Designing an antibody against a STAS domain-containing protein from Kitasatospora

A tryptophan on a helix is the most distinctive feature of this site. Around it the surface is crowded with charge: several arginines, a glutamate and an aspartate, with a histidine close by. An antibody that sits here has to satisfy a greasy aromatic ring and a set of charged side chains at once.

The target is a STAS domain-containing protein from Kitasatospora, and the binder is an antibody Fv, a paired heavy-chain and light-chain variable domain. No binding was measured for anything described here; structures and effects alike are computed predictions. Residues are numbered sequentially along each chain, not by an antibody scheme.

Target sequence: MSTAHVTYGQRHGWTTVHLNGDLDTRAVSAVRERLLHLIWDGCRHLVVDLERLESCDPSGFAVLAAARRHMAARDGDLRLVLPPHRSAVRQGLTALGITKVFQVYESTAAAVVSHPHPSPTSRIAYQRGAAESTTPGAIPTQRR
Starting design, heavy chain and light chain: VH: EVQLQQSGPELVKPGASVKMSCKASGYTFTSYSMHWVKQKPGQGLEWIGYIIIRDGDTKYNEKFKGKATLTSDKSSSTAYMELSSLTSEDSAVYYCARGYPFEYWGQGTLVTVSA VL: DIVMTQSPATLSVTPGDRVSLSCRASQSVSTSVHWYRQKSHESPRLLIKYANELESGIPSRFSGSGSGSDFTLSINSVEPEDVGVYYCQNSLGEQITFGSGTKLEIK

The predicted pose of the binder on its target:
């Protein structure tokens, strides 16, 4: 059973969450719980890394979208690391609209240090005068 | 090591208020919520509420709205709980616990409400 | 509110016994259930998180299982130091509730 499992990290003040395996109807509840618990525990800078995600159906996408909404409600910044270029799972996520919904990156290293990525449709604004954009911000404090 | 050091026992009269503290050390205080739990003598655990240290947001168990007030002081890494309008039903040990799951607990503060 | 019902209320055992403690939620809580042990005169201690993840530093004789509404904490060979009250805890969403506890004692 290759259900998605979660590993955690800290980098440059960001909480990093790595999803590995299959994010489908059997795994979505556990993943949702862990993401929501981080957010309600006070996480405001979150990277969700999908580099090793093996599959994701629409229920898995819905879990990720819900996490983004919860982060947005608390003025948080959620950044997503896409699966490898040309992977089947990346193609499926792109078809579901992942690059139109999230700030997306090719690696966790890029996500925690980058200037604002031009692709997100997120409505979270972190800087005075910025119009409906997200700005990369790093919290230097590590967790765990 | 992570430590949560709570203030000492309180003996108080009905109708009064009491404010207890939970001083955190060994971790980044603002990266976690702080939860409070009540335990009456010989009884189980009852969740009171939490405070998200980073932004000060609170959530209370409905039973404790109006009874408990949660605050914090980031500069001293200390969380506080104030209990108001005390009655004998408030006599209990009160724990702080770092959220979550509650891996770290304070040692408890005993509150005794007696005429 | 989600009610967490624990059974039995008290469990008397002989060292070396295999025991199972039950926790039932009044509605589905997925895997948002954690288990604590409280020894006499001590604060609770986390044993199992998210239904089946053993907390660091907890002996491997402890394990957890369950999903949805039915959860079990198992001790495969009880030791005298395992005496105490065991609580399950729901943490689904922002609501947190505890079960009433199971007291484990040695015959």

The tryptophan is Trp40 of the target. In the starting model, heavy-chain Ile52 and light-chain Glu94 both pack on it, and Glu94 also hydrogen-bonds to it. Heavy-chain Ser33 hydrogen-bonds to target Asp41, while heavy-chain Tyr100 packs on target His37. Light-chain Tyr50 lies against target Arg34 and His37, light-chain Glu53 forms a salt bridge with Arg34, and heavy-chain Asp55 forms one with target Arg44. Each mutant below is compared with the working design, the best found up to that point.

What happens if two small serines each gain a methyl group, through heavy-chain Ser33Thr in CDR-H1 and light-chain Ser91Thr in CDR-L3?

Prediction: the double mutant scores below the working design, which stays unchanged. Heavy-chain Ser33 had bonded to target Asp41 through both backbone and side chain, and light-chain Ser91 had used its backbone to reach target His37. Neither threonine is placed reliably by the model. Extra bulk in a close-fitting spot is a possible reason, but the pair cannot be separated.

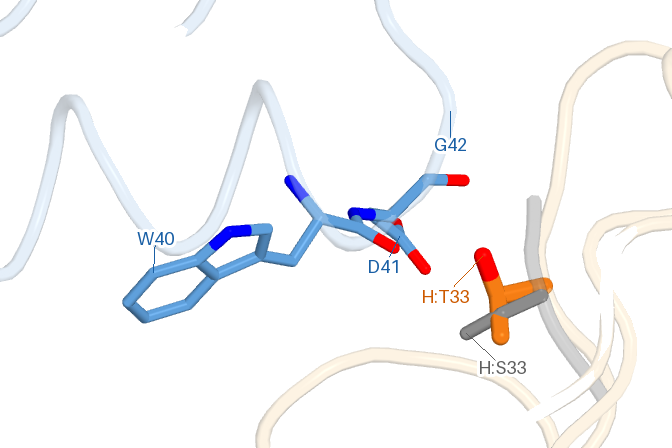
Heavy-chain Ser33Thr laid onto the earlier design's pose, with the old side chain gray, the new one orange, and target Trp40, Asp41 and Gly42 blue. Throughout, dashed lines are the polar contacts of just the one model drawn; the discussion ignores those that don't recur across predictions.

Can larger side chains at the rim find new contacts, using heavy-chain Thr28Met in CDR-H1 and light-chain Ser30Tyr in CDR-L1?

Prediction: predicted affinity is lower, and neither substitution is kept. Heavy-chain Thr28 had no lasting contact to lose, and light-chain Ser30 only grazed target Ser29 and Ala30. The model is unsure where either new side chain goes, so the contacts do not explain the drop or say which change matters more.

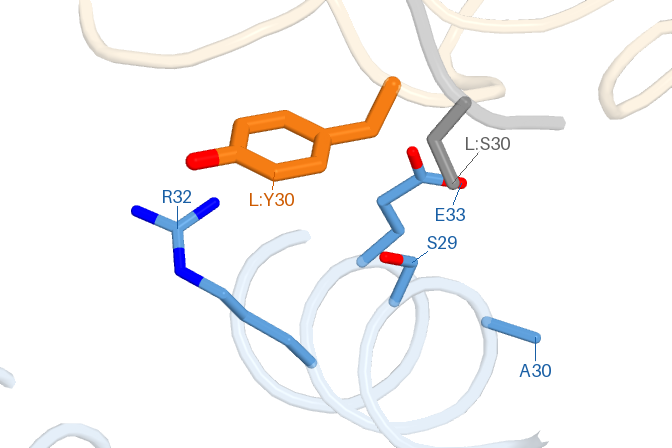
Light-chain Ser30Tyr, with target Ser29, Ala30, Arg32 and Glu33 drawn.

Does a smaller, more polar ring suit the edge near Asp41? This mutant combines heavy-chain Tyr32His in CDR-H1 with light-chain Gln95Arg in CDR-L3.

Prediction: the pair is predicted to be very helpful, a large gain, and both substitutions join the working design. The contacts give little clue why. Heavy-chain Tyr32 packed on target Asp41, whereas His32 makes only slight contact with it, and light-chain residue 95 has no steady target contact before or after. The credit has to stay shared.

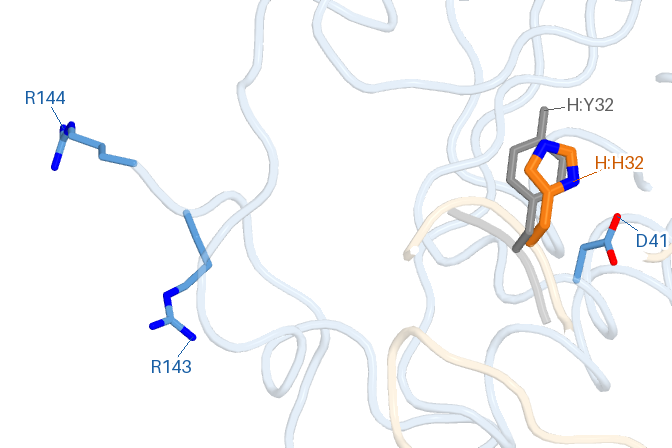
Heavy-chain Tyr32His, with target Asp41, Arg143 and Arg144 drawn.

How should the binder meet Trp40? Three substitutions come together here: heavy-chain Ile52Thr in CDR-H2, heavy-chain Pro101Leu in CDR-H3 and light-chain Glu94Leu in CDR-L3.

Prediction: the triple mutant scores above the working design and replaces it. Heavy-chain Ile52 had packed on target Trp40; Thr52 instead hydrogen-bonds to that residue's backbone. Light-chain Leu94 packs on both Trp40 and His37, where Glu94 had packed on Trp40 alone. Heavy-chain Leu101 touches nothing steadily. A nonpolar leucine plausibly suits the tryptophan better than a charged glutamate, though no mutant isolates that effect.

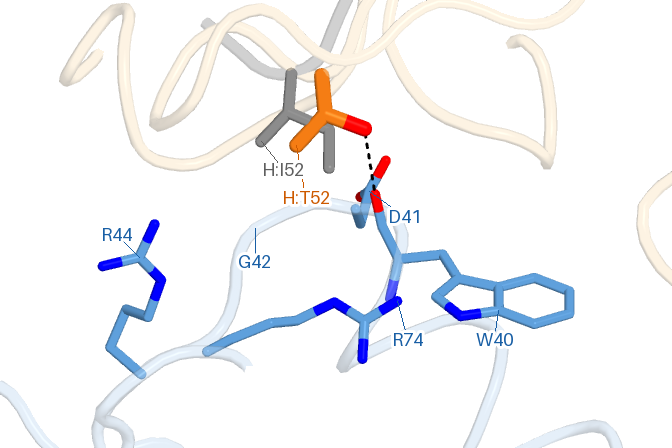
Heavy-chain Ile52Thr, with target Trp40, Asp41, Gly42, Arg44 and Arg74 drawn.

Can light-chain position 91, in CDR-L3, carry a ring? The single substitution is light-chain Ser91His.

Prediction: about level with the working design, so the serine stays. Light-chain Ser91 had given target His37 a backbone hydrogen bond; His91 loses it and only brushes target Glu33. The whole pose shifts, and light-chain Leu94 no longer packs on His37. With so much moving at once, the contacts do not show what balances the losses.

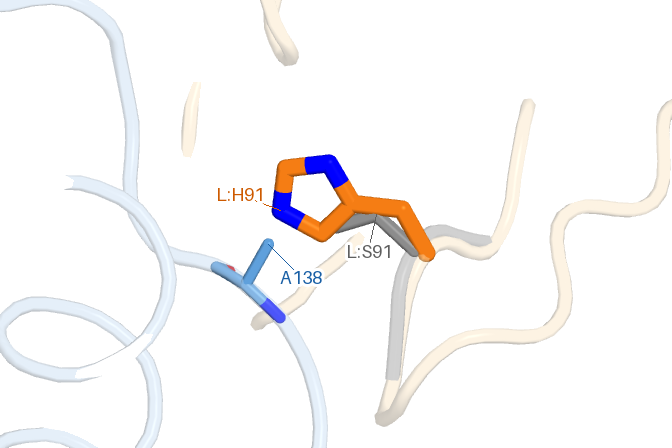
Light-chain Ser91His, with the old binder laid onto the new pose and target Ala138 drawn.

What if the aromatic ring of CDR-L2 becomes a flexible positive chain, through light-chain Tyr50Lys?

Prediction: this substitution is predicted to be severely harmful, and it is dropped. Light-chain Tyr50 had packed on target Arg34 and His37 and hydrogen-bonded to His37. The model cannot settle on a position for Lys50. A likely reason is that lysine gives up the aromatic surface and brings positive charge towards Arg34, which is already positive.

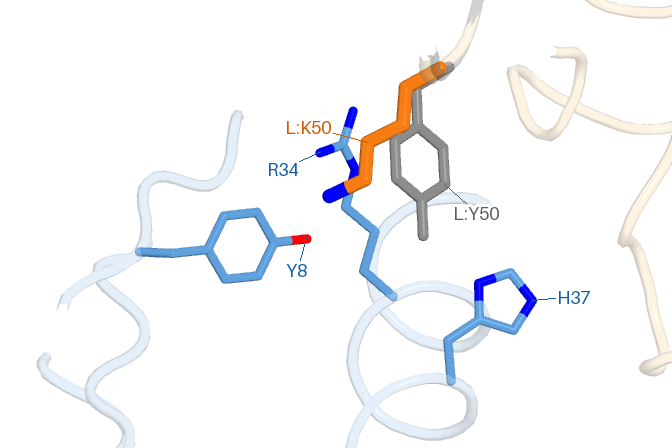
Light-chain Tyr50Lys laid onto the earlier design's pose, with target Tyr8, Arg34 and His37 drawn.

Is the negative charge at heavy-chain position 55, in CDR-H2, needed? Heavy-chain Asp55Leu removes it.

Prediction: no real change, and the aspartate is retained. The salt bridge from heavy-chain Asp55 to target Arg44 disappears, and Leu55 packs on target Arg74 instead. Heavy-chain Arg54 gains a hydrogen bond to the backbone of Arg74, while heavy-chain Thr52 loses its bond to the backbone of Trp40. The new packing may offset the lost charge pair.

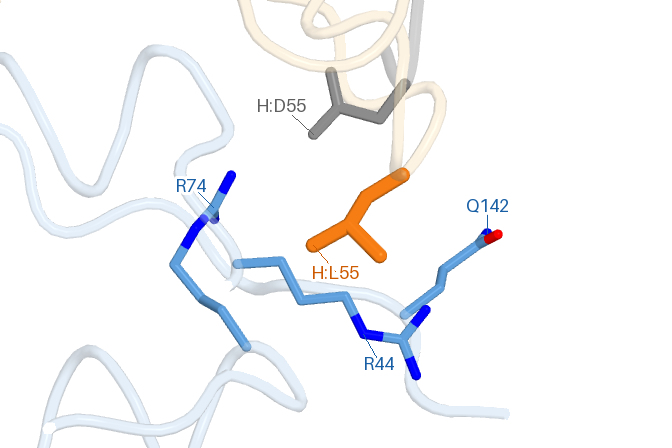
Heavy-chain Asp55Leu, with target Arg44, Arg74 and Gln142 drawn.

Would more negative charge serve CDR-H2 better against those arginines? Heavy-chain Thr52Ser, Arg54Glu and Asp55Glu are made together.

Prediction: predicted affinity is far lower, and all three are set aside. On paper the charges look good: heavy-chain Glu54 pairs with target Arg44, where Arg54 had been a like charge nearby, and Glu55 pairs with target Arg74. Against that, Arg54's hydrogen bond to the backbone of target Gly42 is gone, and Ser52 does not keep Thr52's bond to Trp40. These contacts do not account for so large a fall, and the three changes cannot be told apart.

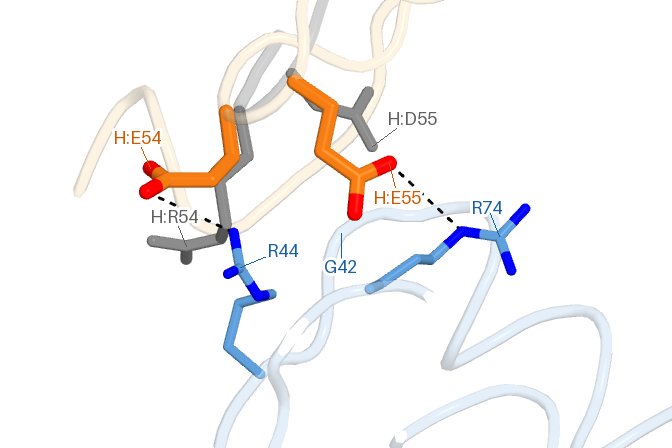
Heavy-chain Arg54Glu and Asp55Glu, with target Gly42, Arg44 and Arg74 drawn.

Can CDR-L3 do more beside Glu33 and Arg32 of the target? Light-chain Leu92Tyr swaps a greasy side chain for an aromatic one with a hydroxyl.

Prediction: the substitution is predicted to be helpful and enters the working design. Light-chain Leu92 had packed on target Glu33; Tyr92 keeps that packing and adds a hydrogen bond to target Arg32. Having both nonpolar surface and a polar group probably suits this charged patch. Elsewhere, heavy-chain Tyr100 now packs on Trp40, although heavy-chain His32 loses a hydrogen bond to Asp41.

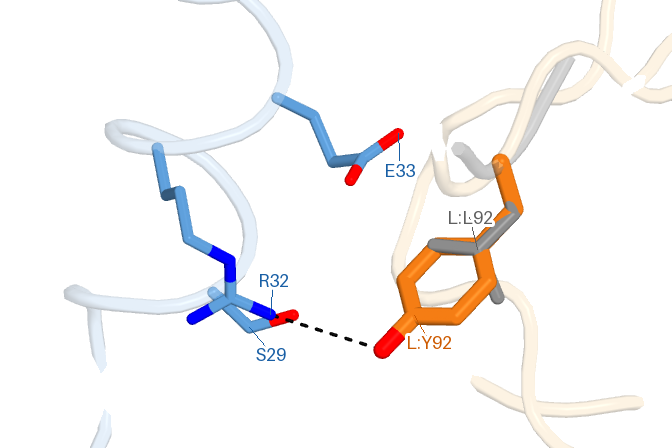
Light-chain Leu92Tyr, with target Ser29, Arg32 and Glu33 drawn.

Would an arginine answer the negative charge of Glu33? Light-chain Ser32Arg in CDR-L1 is paired with heavy-chain Gly99Ser in CDR-H3.

Prediction: the mutant falls far below the working design, which is left as it was. Light-chain Ser32 had hydrogen-bonded to target Glu33, and heavy-chain Gly99 sat just within reach of target Asp41. Neither replacement has a dependable position in the model. Opposite charge alone evidently does not secure a good fit, but which substitution does the damage is unknown.

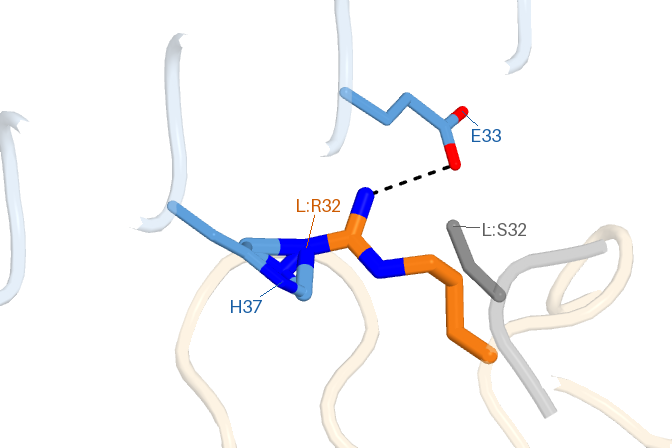
Light-chain Ser32Arg, with target Glu33 and His37 drawn.

Does the hydroxyl on heavy-chain Tyr100, in CDR-H3, earn its place? Heavy-chain Tyr100Phe removes it and keeps the ring.

Prediction: predicted affinity is higher, and phenylalanine is carried forward. Both side chains pack on target His37, Trp40 and Asp41, and the tyrosine showed no hydrogen bond to the target. A plausible reading is that shedding an unpaired polar group helps in this aromatic setting. Heavy-chain Tyr50 also comes to pack on Trp40.

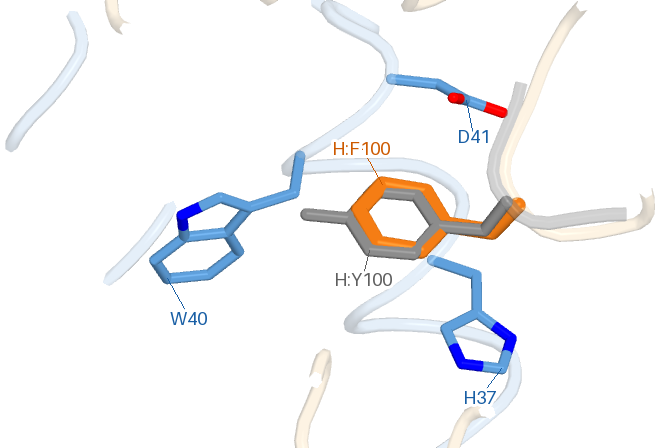
Heavy-chain Tyr100Phe, with target His37, Trp40 and Asp41 drawn.

Can a large ring in CDR-H1 reach more of the target? The test is heavy-chain Thr30Tyr.

Prediction: harmless but no gain, so the threonine remains. Heavy-chain Thr30 was only marginally in touch with target Asp41 and Gly42, and Tyr30 has just a light contact with Asp41. The added size seems to find nothing to rest on.

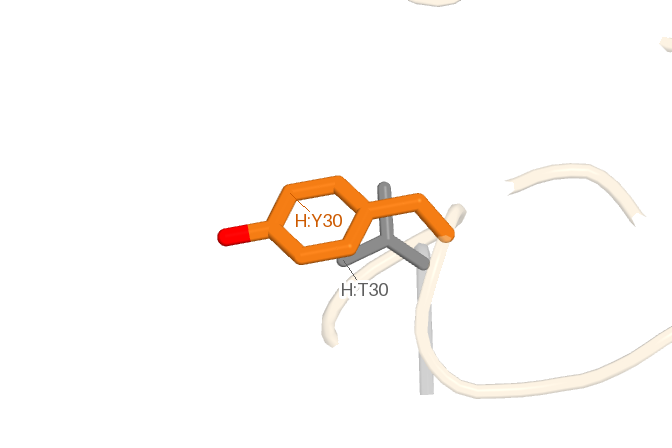
Heavy-chain Thr30Tyr, with no target residue close enough to be drawn.

Does lysine at light-chain position 50 fare differently when its neighbourhood changes? Light-chain Tyr50Lys returns, now with light-chain Tyr92Phe.

Prediction: strongly harmful, and the working design keeps both tyrosines. Light-chain Tyr50 had held target Arg34 and His37, and Tyr92 had bonded to Arg32 while packing on Glu33. Neither new side chain is confidently placed. Lysine did similar harm alone, so it probably contributes here; the effect of Phe92 remains unknown.

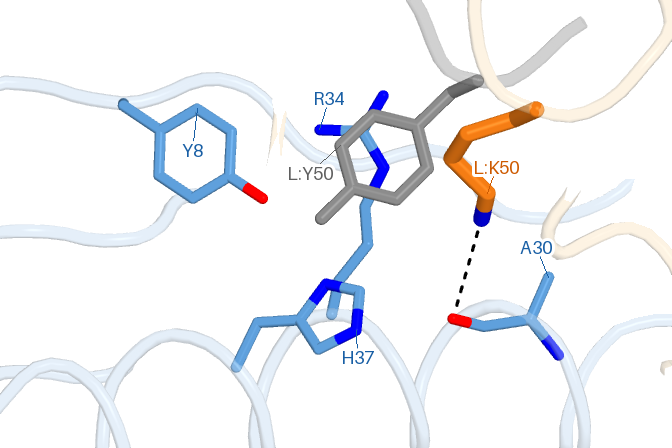
Light-chain Tyr50Lys, with target Tyr8, Ala30, Arg34 and His37 drawn.

Can a broad aromatic ring replace the charge at heavy-chain position 55? This mutant carries heavy-chain Asp55Trp.

Prediction: roughly equal to the working design, so aspartate stays. Heavy-chain Asp55 had a salt bridge with target Arg44; Trp55 packs on both Arg44 and Arg74. As with leucine, broader packing may make up for the missing charge.

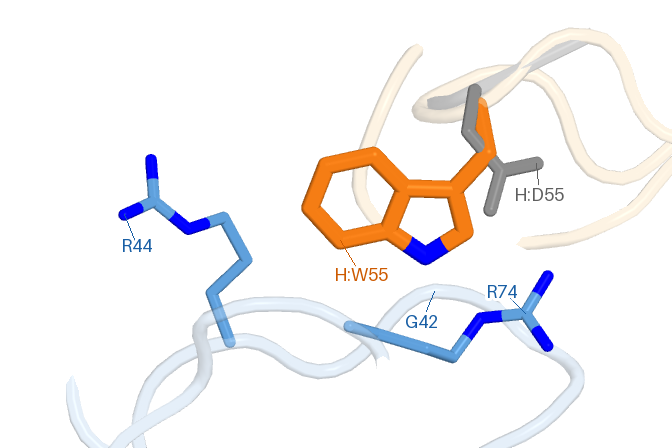
Heavy-chain Asp55Trp, with target Gly42, Arg44 and Arg74 drawn.

The best design overall is therefore the one that carries heavy-chain Tyr32His, Ile52Thr, Tyr100Phe and Pro101Leu with light-chain Leu92Tyr, Glu94Leu and Gln95Arg. Its predicted affinity is far higher than that of the start, and its modelled interface is confident.

Final design, heavy chain and light chain: VH: EVQLQQSGPELVKPGASVKMSCKASGYTFTSHSMHWVKQKPGQGLEWIGYITIRDGDTKYNEKFKGKATLTSDKSSSTAYMELSSLTSEDSAVYYCARGFLFEYWGQGTLVTVSA VL: DIVMTQSPATLSVTPGDRVSLSCRASQSVSTSVHWYRQKSHESPRLLIKYANELESGIPSRFSGSGSGSDFTLSINSVEPEDVGVYYCQNSYGLRITFGSGTKLEIK

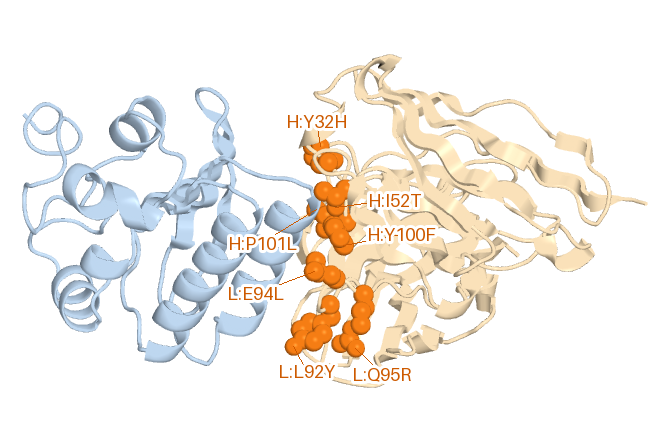
The whole final complex, with the target pale blue, the binder pale orange, and the side chains that differ from the start as orange spheres.

What does this target want from a binder? The predictions favor nonpolar and aromatic surface around target Trp40 and His37. Heavy-chain Phe100 is the clearest case, since removing the hydroxyl was tested alone; light-chain Leu94 fits the same pattern but arrived with other changes. At light-chain position 50 they favor tyrosine, which packs on Arg34 and His37, and they warn against lysine. At light-chain position 92, tyrosine serves Arg32 and Glu33 together and improves on leucine.

Small residues at heavy-chain 33 and light-chain 32 hold hydrogen bonds to Asp41 and Glu33. Keeping them is the cautious choice, though their replacements were tested only in pairs. Heavy-chain position 55 is forgiving: aspartate, leucine and tryptophan come out about even. The heavy-chain His32 and light-chain Arg95 pair is worth keeping, even though its contacts do not reveal why. Finally, matching opposite charges is not enough by itself: added glutamates in CDR-H2 and an arginine facing Glu33 both appeared in mutants predicted to be far weaker.